The binder covers a largely helical surface of a Leishmaniinae 5'-nucleotidase, where a hydrophobic patch lies among charged side chains and tyrosine-bearing loops. It is an 81-residue helical minibinder.

Target sequence: MLPASLSPIPHASGFAVAHTRTPIMGSLFLLIDIDNTLYEYSETGFHHEMHDRIFAFAQQKVGLTAEQAECLSRKYWLNYGLSLYGYVKEYNVDAKEYSDFVHQCSYDKLHYNKPLIDMLLIMQYAPEAARGHDGPRSTNIDHLYYFTNANHSHARNVLDAQGLRPIFTRPRPVGLPVKENHPASEQAGAEDQVEWLGFSYEDQWQLTHPEIANKPMRQAYEAIYKAIEDQVAEDAALVATTTTAGSGSAFASSSASRNSDIAEEVKNKRARLRPENFVMVDDSLMNIDAPLELGWSAVWYAHDTQELPTDVKDNASAPLYAAAVASGRLQVIRNILELRAAVERIREVNSRSASS

Starting binder sequence: KRKENDKLFVENNLELMKELLEEYKEDGQDDPEEAKGYYDFFKEIYDFLKKLYPDFMSDDIKDEMEDMIDFLEEQYEELKK

Computed backbone of the complex, before any changes:
Amino acid sequence: MLPASLSPIPHASGFAVAHTRTPIMGSLFLLIDIDNTLYEYSETGFHHEMHDRIFAFAQQKVGLTAEQAECLSRKYWLNYGLSLYGYVKEYNVDAKEYSDFVHQCSYDKLHYNKPLIDMLLIMQYAPEAARGHDGPRSTNIDHLYYFTNANHSHARNVLDAQGLRPIFTRPRPVGLPVKENHPASEQAGAEDQVEWLGFSYEDQWQLTHPEIANKPMRQAYEAIYKAIEDQVAEDAALVATTTTAGSGSAFASSSASRNSDIAEEVKNKRARLRPENFVMVDDSLMNIDAPLELGWSAVWYAHDTQELPTDVKDNASAPLYAAAVASGRLQVIRNILELRAAVERIREVNSRSASS
Amino acid sequence: KRKENDKLFVENNLELMKELLEEYKEDGQDDPEEAKGYYDFFKEIYDFLKKLYPDFMSDDIKDEMEDMIDFLEEQYEELKK
Repeated sequence: MLPASLSPIPHASGFAVAHTRTPIMGSLFLLIDIDNTLYEYSETGFHHEMHDRIFAFAQQKVGLTAEQAECLSRKYWLNYGLSLYGYVKEYNVDAKEYSDFVHQCSYDKLHYNKPLIDMLLIMQYAPEAARGHDGPRSTNIDHLYYFTNANHSHARNVLDAQGLRPIFTRPRPVGLPVKENHPASEQAGAEDQVEWLGFSYEDQWQLTHPEIANKPMRQAYEAIYKAIEDQVAEDAALVATTTTAGSGSAFASSSASRNSDIAEEVKNKRARLRPENFVMVDDSLMNIDAPLELGWSAVWYAHDTQELPTDVKDNASAPLYAAAVASGRLQVIRNILELRAAVERIREVNSRSASS
Repeated sequence: KRKENDKLFVENNLELMKELLEEYKEDGQDDPEEAKGYYDFFKEIYDFLKKLYPDFMSDDIKDEMEDMIDFLEEQYEELKK
């Protein structure tokens, strides 16, 4: 059991939504891969740049031959989902040094992505009733997080280059002091006013410490689930406190009773969050297995001519994918702009399950 | 580059709000809950942009957004009756 000090970093919650709207039942929590998902490798060539730098680091800093570097980097990626994991474990590589070297990408090839931004804004905020006139409106509020085995810097550079920063940040929660009396901190600007919503490899390793894990390892998903669950409860408590403060000021009266009511409301909202409220969005099927086994939903971004292996006899995951497709828990998209429709199909599946 | 993307994001939201307001006017005229939904959405965007992107929230942009928000509030109050 993790101590409270390992609760999710505030940037990992849907607090931006809680600041502008209260998290509500039926909301979905989307964990969205960055590389080859929020952009395509064909646009940037980043897979070549990063591959070459991994190769160079292994030769120059670890001292491997070219053949060893190729073999081990692929082996570690296949076994751990992240080549860095293998290099840390077997060669005591400094993770920051490796990651800083590998992610020296040119982000100039990425551009402001209005269609993607518009879709993600609509998913977070738009009234559904505006599209249909059949009765009482409902608001679908989806909480978005990036989820990557890249480091923080790469993730944020990709998001900034595409204009997605506002989608994956929120106002910093009350209570964290800024270094106000230092001239440099006063000039730091808006960076001290926001928190990022997402999970890099650093976040995943911190949440799973001391036995570090990152996707596709099950432990990473379990830790993220707990982290988001805790933040939903914390955000709900902030909303309840604001409402109570505005209505109550009776001296020495019922303060303990009022605090007890707030704690119960927070507990009730947290108790309602279920695995089916989580959606893993990724281009790699290796990252889809564990979420489906945990009862999450998933959206696979299939590139090129890839097909979901639902009936491949030598694929141990084929029955899992077949069942998930049949139930609607696994959706397949060919363009990231199909994401909203896929998420709505998942929401519909959740609605049918609740009514049974 | 980042400053330019921030400017584009604010302008993008103004354009999106205008497009959504036109959809409301075409389709939403008889349901106060739709007016409230659009109001809540526009208000949240506006408050978010004012807090985090104040350098790009010119007086003209603020006036346009506030006019749309005020219109939706009036729609809600009228239709609620």

All structures and outcomes here are computed predictions of the interface, with no experiment behind them. Each variant is made from, and compared with, the best design so far, called the baseline.

## Variant 1

Q: Binder Asn5 rests against target Tyr112 and Gly163 and hydrogen-bonds to the Asp160 backbone. Binder Glu15 grazes target Lys114, and binder Asp27 has no lasting contact. Does changing asparagine 5 to tryptophan, glutamate 15 to tyrosine and aspartate 27 to serine improve predicted binding, or is it a liability?

A: It's a major liability, and the binder can no longer be placed reliably. Tryptophan may be too bulky for the asparagine's site, though the three changes cannot be separated.

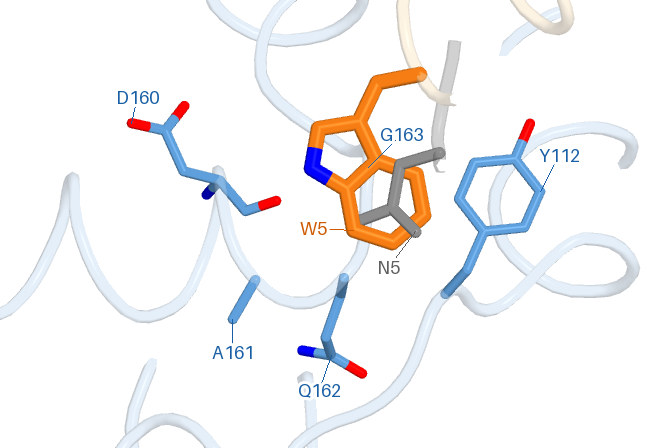
Asparagine 5 (gray) to tryptophan (orange), with target Tyr112 and Asp160 through Gly163 in blue. Throughout, dashed lines are the polar contacts of just the one model drawn; the description keeps to bonds found in a majority of the models.

## Variant 2

Q: Does the asparagine 5 to phenylalanine variant, altering only that contact with target Tyr112, Asp160 and Gly163, lose predicted affinity?

A: Yes, affinity is predicted to fall, and the binding mode becomes uncertain. A phenyl ring cannot donate a hydrogen bond to the target backbone, which may explain the loss.

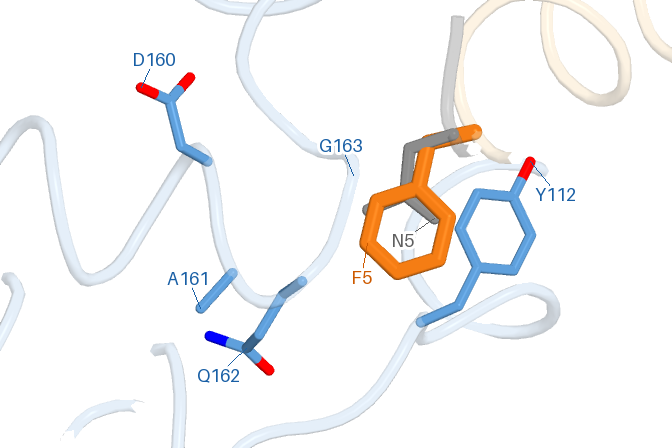
Asparagine 5 to phenylalanine, beside target Tyr112, Asp160 and Gly163.

## Variant 3

Q: Binder Asn13 and Lys51 brush target Leu121 and Pro171 respectively, while binder Asp40 has no regular partner. Would you expect asparagine 13 to proline, aspartate 40 to asparagine and lysine 51 to glutamate to loosen the binder's hold?

A: Yes, the modelled hold loosens, leaving no dependable arrangement. Proline is a plausible cause, since it interrupts backbone hydrogen bonding within the first helix, but it is not tested alone.

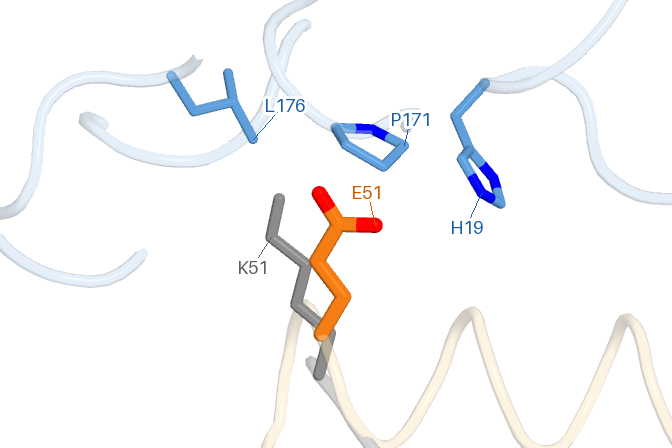
Lysine 51 to glutamate, with target His19, Pro171 and Leu176.

## Variant 4

Q: Binder Asn5 bonds to target Asp160, binder Glu23 skims target Arg131, and binder Gly37 skims target Pro127 and Arg137. Does changing asparagine 5 to leucine, glutamate 23 to aspartate and glycine 37 to alanine improve predicted binding, or is it a liability?

A: It's a severe liability, with no clear docking position. Leucine is close to asparagine in size, so losing the polar amide may matter, although the other changes could contribute.

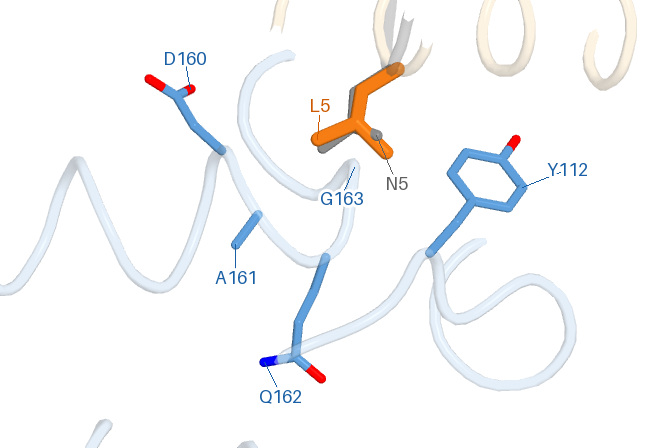
Asparagine 5 to leucine, near target Tyr112, Asp160 and Gly163.

## Variant 5

Q: Does the asparagine 5 to lysine variant, replacing the amide beside target Tyr112, Asp160 and Gly163, lose predicted affinity?

A: Yes, predicted affinity drops sharply, and no trustworthy complex emerges. Lysine can donate hydrogen bonds, so polarity alone seems insufficient. The site probably needs asparagine's short reach and neutral amide.

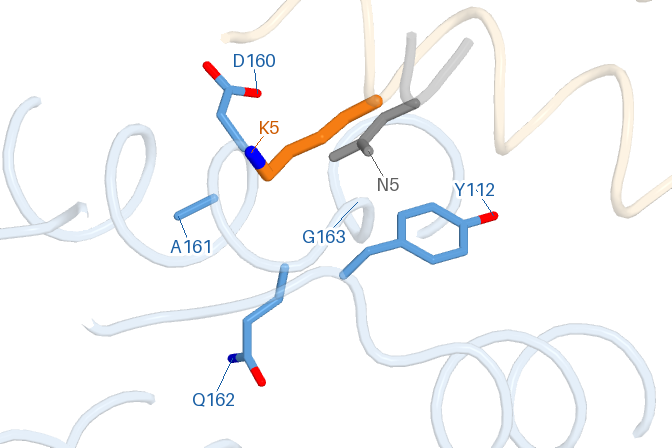
Asparagine 5 to lysine, with target Tyr112, Asp160 and Gly163.

## Variant 6

Q: Glu44, in the binder's second helix, only grazes target Tyr125. Would you expect glutamate 44 to aspartate to loosen the hold?

A: No, the computed hold is about the same, and the baseline stays. The binder shifts, bringing Asp44 just within reach of target His11 and Ala16. Binder Tyr38 and Phe41 lose contact with target Ala130 and Ala126 respectively, apparently at little cost.

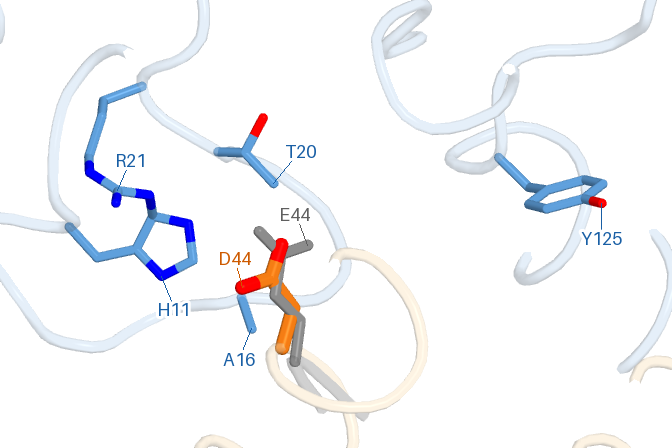
Glutamate 44 to aspartate, among target His11, Ala16, Arg21 and Tyr125.

## Variant 7

Q: Binder Asn5 bonds to target Asp160, binder Gly37 brushes target Pro127 and Arg137, and binder Leu52 lies against target Pro171 and Val194. Does changing asparagine 5 to arginine, glycine 37 to aspartate and leucine 52 to tryptophan improve predicted binding, or is it a liability?

A: It's a large liability, and the binder's placement is unresolved. This fits the other Asn5 replacements, but added bulk at either other position might also interfere.

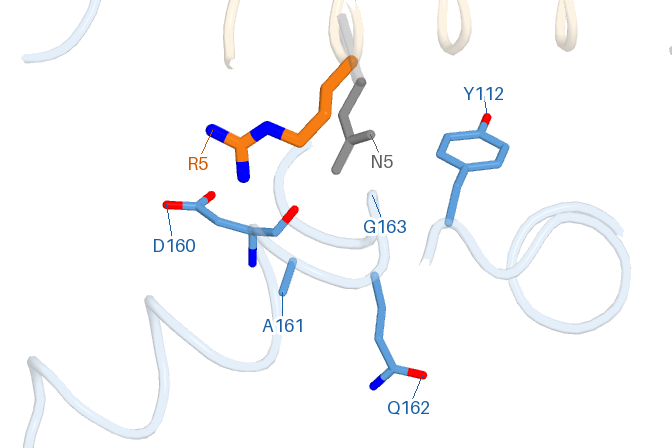
Asparagine 5 to arginine, laid onto the baseline's pose beside target Tyr112, Asp160 and Gly163.

## Variant 8

Q: Binder Phe9 nestles against target Ile117, Leu121 and Pro166, binder Leu52 meets target Pro171 and Val194, and binder Asp27 lacks a stable contact. Does the variant with phenylalanine 9 to leucine, aspartate 27 to tyrosine and leucine 52 to phenylalanine lose predicted affinity?

A: Yes, much of the predicted affinity goes, along with any well-defined binding mode. Leucine may cover the hydrophobic patch less fully than Phe9 does, though no single change can be blamed.

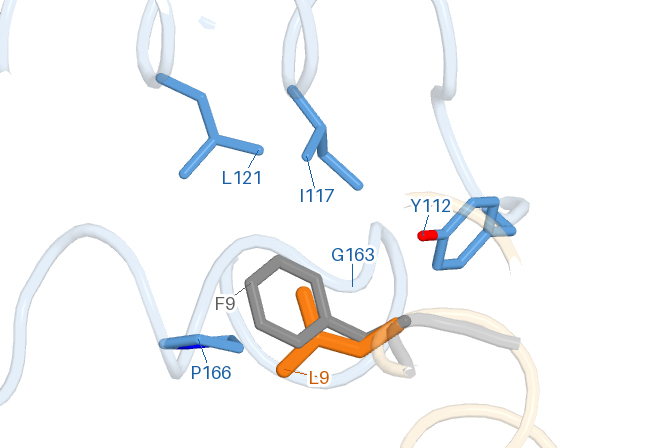
Phenylalanine 9 to leucine, overlaid on the baseline's pose with target Ile117, Leu121 and Pro166.

## Variant 9

Q: Lys51, in the binder's second helix, makes only glancing contact with target Pro171. Would you expect lysine 51 to glutamate alone to loosen the hold?

A: No, it tightens the predicted hold and becomes the baseline. The binder moves, setting Glu51 against target Phe15 and its Leu16 against target Asp118. Binder Asn12 loses its hydrogen bond to that aspartate, and binder Tyr38 leaves target Ala130. Glu51 forms no salt bridge, so the gain may come from repositioning. Variant 3's loss now points toward its other two changes.

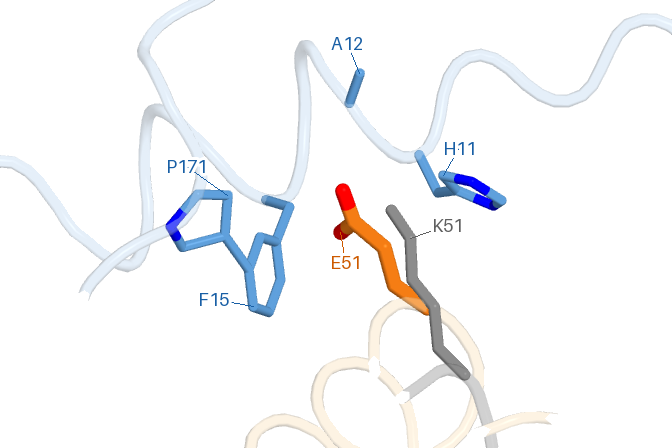
Lysine 51 to glutamate, with target His11, Phe15 and Pro171.

## Variant 10

Q: Phe41, in the binder's second helix, leans on target Tyr125 and Pro127. Does phenylalanine 41 to methionine improve predicted binding, or is it a liability?

A: It improves predicted binding and is carried forward. Met41 keeps the contact with target Tyr125 as the binder resettles. Binder Glu15 and Glu44 gain salt bridges to target Lys114 and Arg21 respectively, while target Asp118 trades its contact with binder Leu16 for the hydrogen bond with binder Asn12. Flexible methionine may permit a fit that the rigid ring hinders.

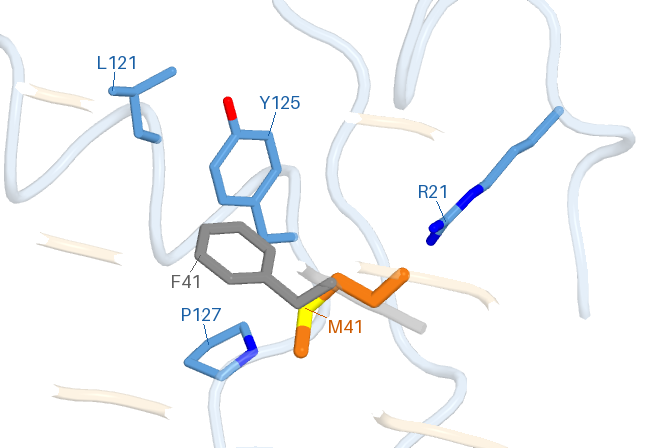
Phenylalanine 41 to methionine, near target Arg21, Tyr125 and Pro127.

## Variant 11

Q: Glu73, in the binder's third helix, has no persistent target contact. Does the glutamate 73 to leucine variant lose predicted affinity?

A: No, predicted affinity is preserved, though the change is not kept. Leu73 reaches target Leu6, a hydrophobic contact that seems to add little.

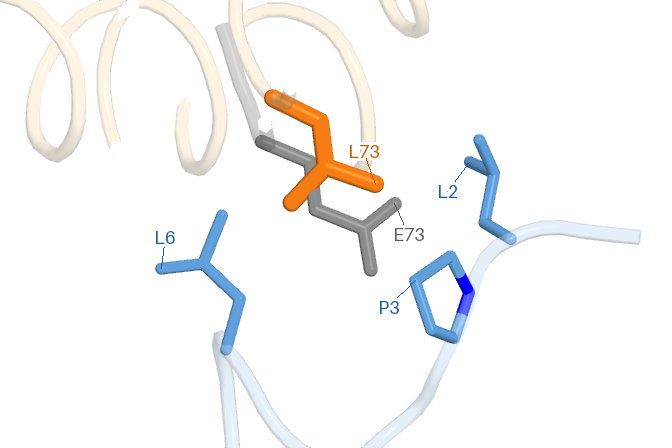
Glutamate 73 to leucine, beside target Leu2, Pro3 and Leu6.

## Variant 12

Q: Leu8, in the binder's first helix, sits against target Tyr112. Would you expect leucine 8 to arginine to loosen the hold?

A: Yes, the modelled hold loosens, so leucine stays. Arg8 still meets target Tyr112, but the binder shifts. A compact nonpolar side chain probably suits this spot better than a long charged one.

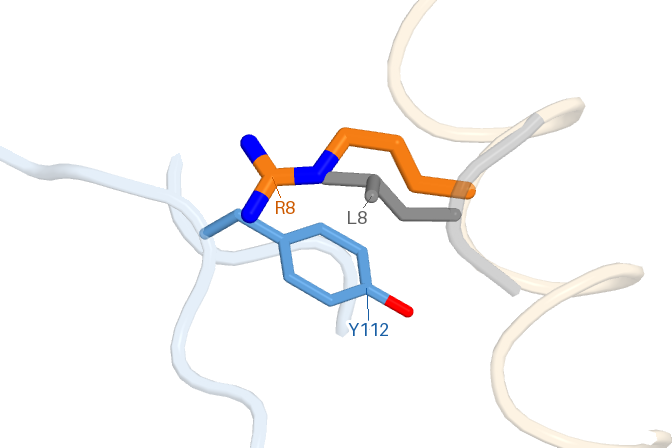
Leucine 8 to arginine, beside target Tyr112.

## Variant 13

Q: Binder Lys1 hydrogen-bonds to the target's Leu110 backbone and touches its Ala161. Binder Glu15 pairs with target Lys114, and binder Tyr39 meets target Leu6. Does changing lysine 1 to serine, glutamate 15 to aspartate and tyrosine 39 to arginine improve predicted binding, or is it a liability?

A: Neither; it's about neutral, and the baseline stands. In the shifted binder, Ser1 and Arg39 have no lasting partners, and the shorter Asp15 only grazes target Lys114. The contacts do not explain why these losses cost so little.

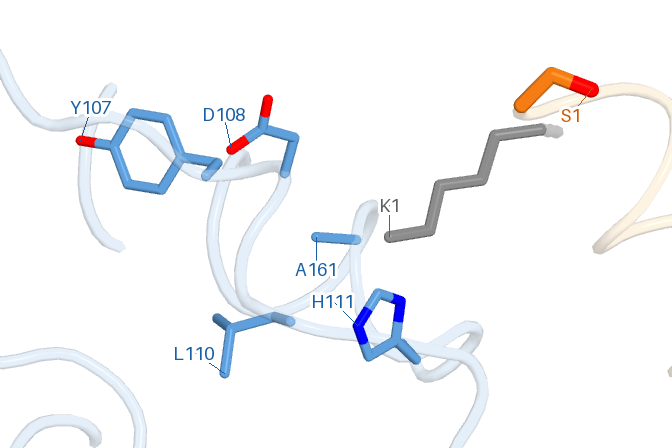
Lysine 1 to serine, with target Asp108, Leu110 and Ala161.

## Variant 14

Q: Binder Leu20 and Met68 make no consistent target contact, while binder Tyr39 touches target Leu6. Does the variant with leucine 20 to phenylalanine, tyrosine 39 to arginine and methionine 68 to leucine lose predicted affinity?

A: No, it gains predicted affinity, and all three changes are kept. The binder shifts, and its Phe20 reaches from the first helix to target Tyr125, while its Arg39 and Leu68 have no stable target partners. The new aromatic contact is a plausible cause, though it is not tested alone.

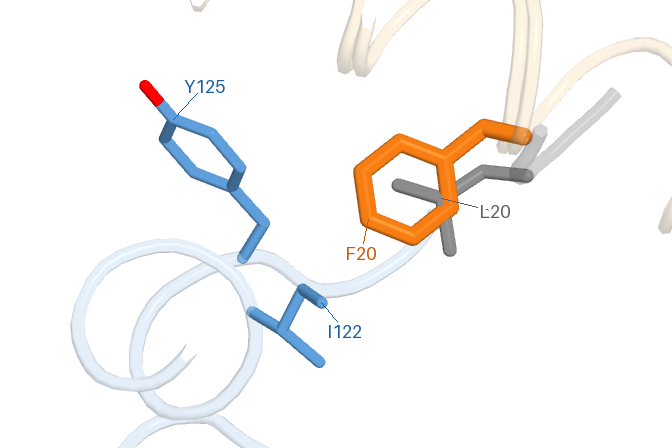
Leucine 20 to phenylalanine, near target Ile122 and Tyr125.

## What the target wants

The best design is variant 14, predicted to bind far better than the start. It carries Phe20, Arg39, Met41, Glu51 and Leu68.

Final binder sequence: KRKENDKLFVENNLELMKEFLEEYKEDGQDDPEEAKGYRDMFKEIYDFLKELYPDFMSDDIKDEMEDLIDFLEEQYEELKK

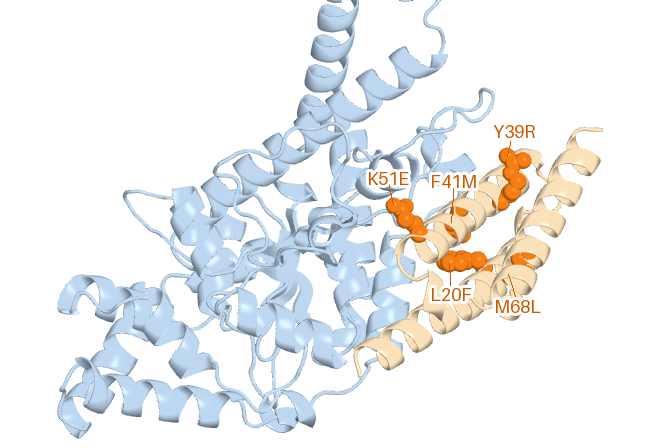
The final complex, with the target pale blue, the binder pale orange and side chains that differ from the start as orange spheres.

The predictions favor a first helix with asparagine at position 5, bonded to the target's Asp160 backbone, and nonpolar leucine at 8 against target Tyr112. Binder Phe9 and Leu16 cover the hydrophobic patch around target Leu121, although neither is tested alone.

Around target Tyr125, they favor hydrophobic side chains: flexible methionine at binder position 41, joined in the final model by Phe20 and Ile45. Glutamate is preferred to lysine at binder position 51, whereas the salt bridge from binder Glu15 to target Lys114 appears dispensable.

The predictions argue against replacing binder Asn5 with aromatic or long charged residues, and against arginine at position 8. With less certainty, they also disfavor leucine at 5, a smaller side chain at 9 and proline within the first helix.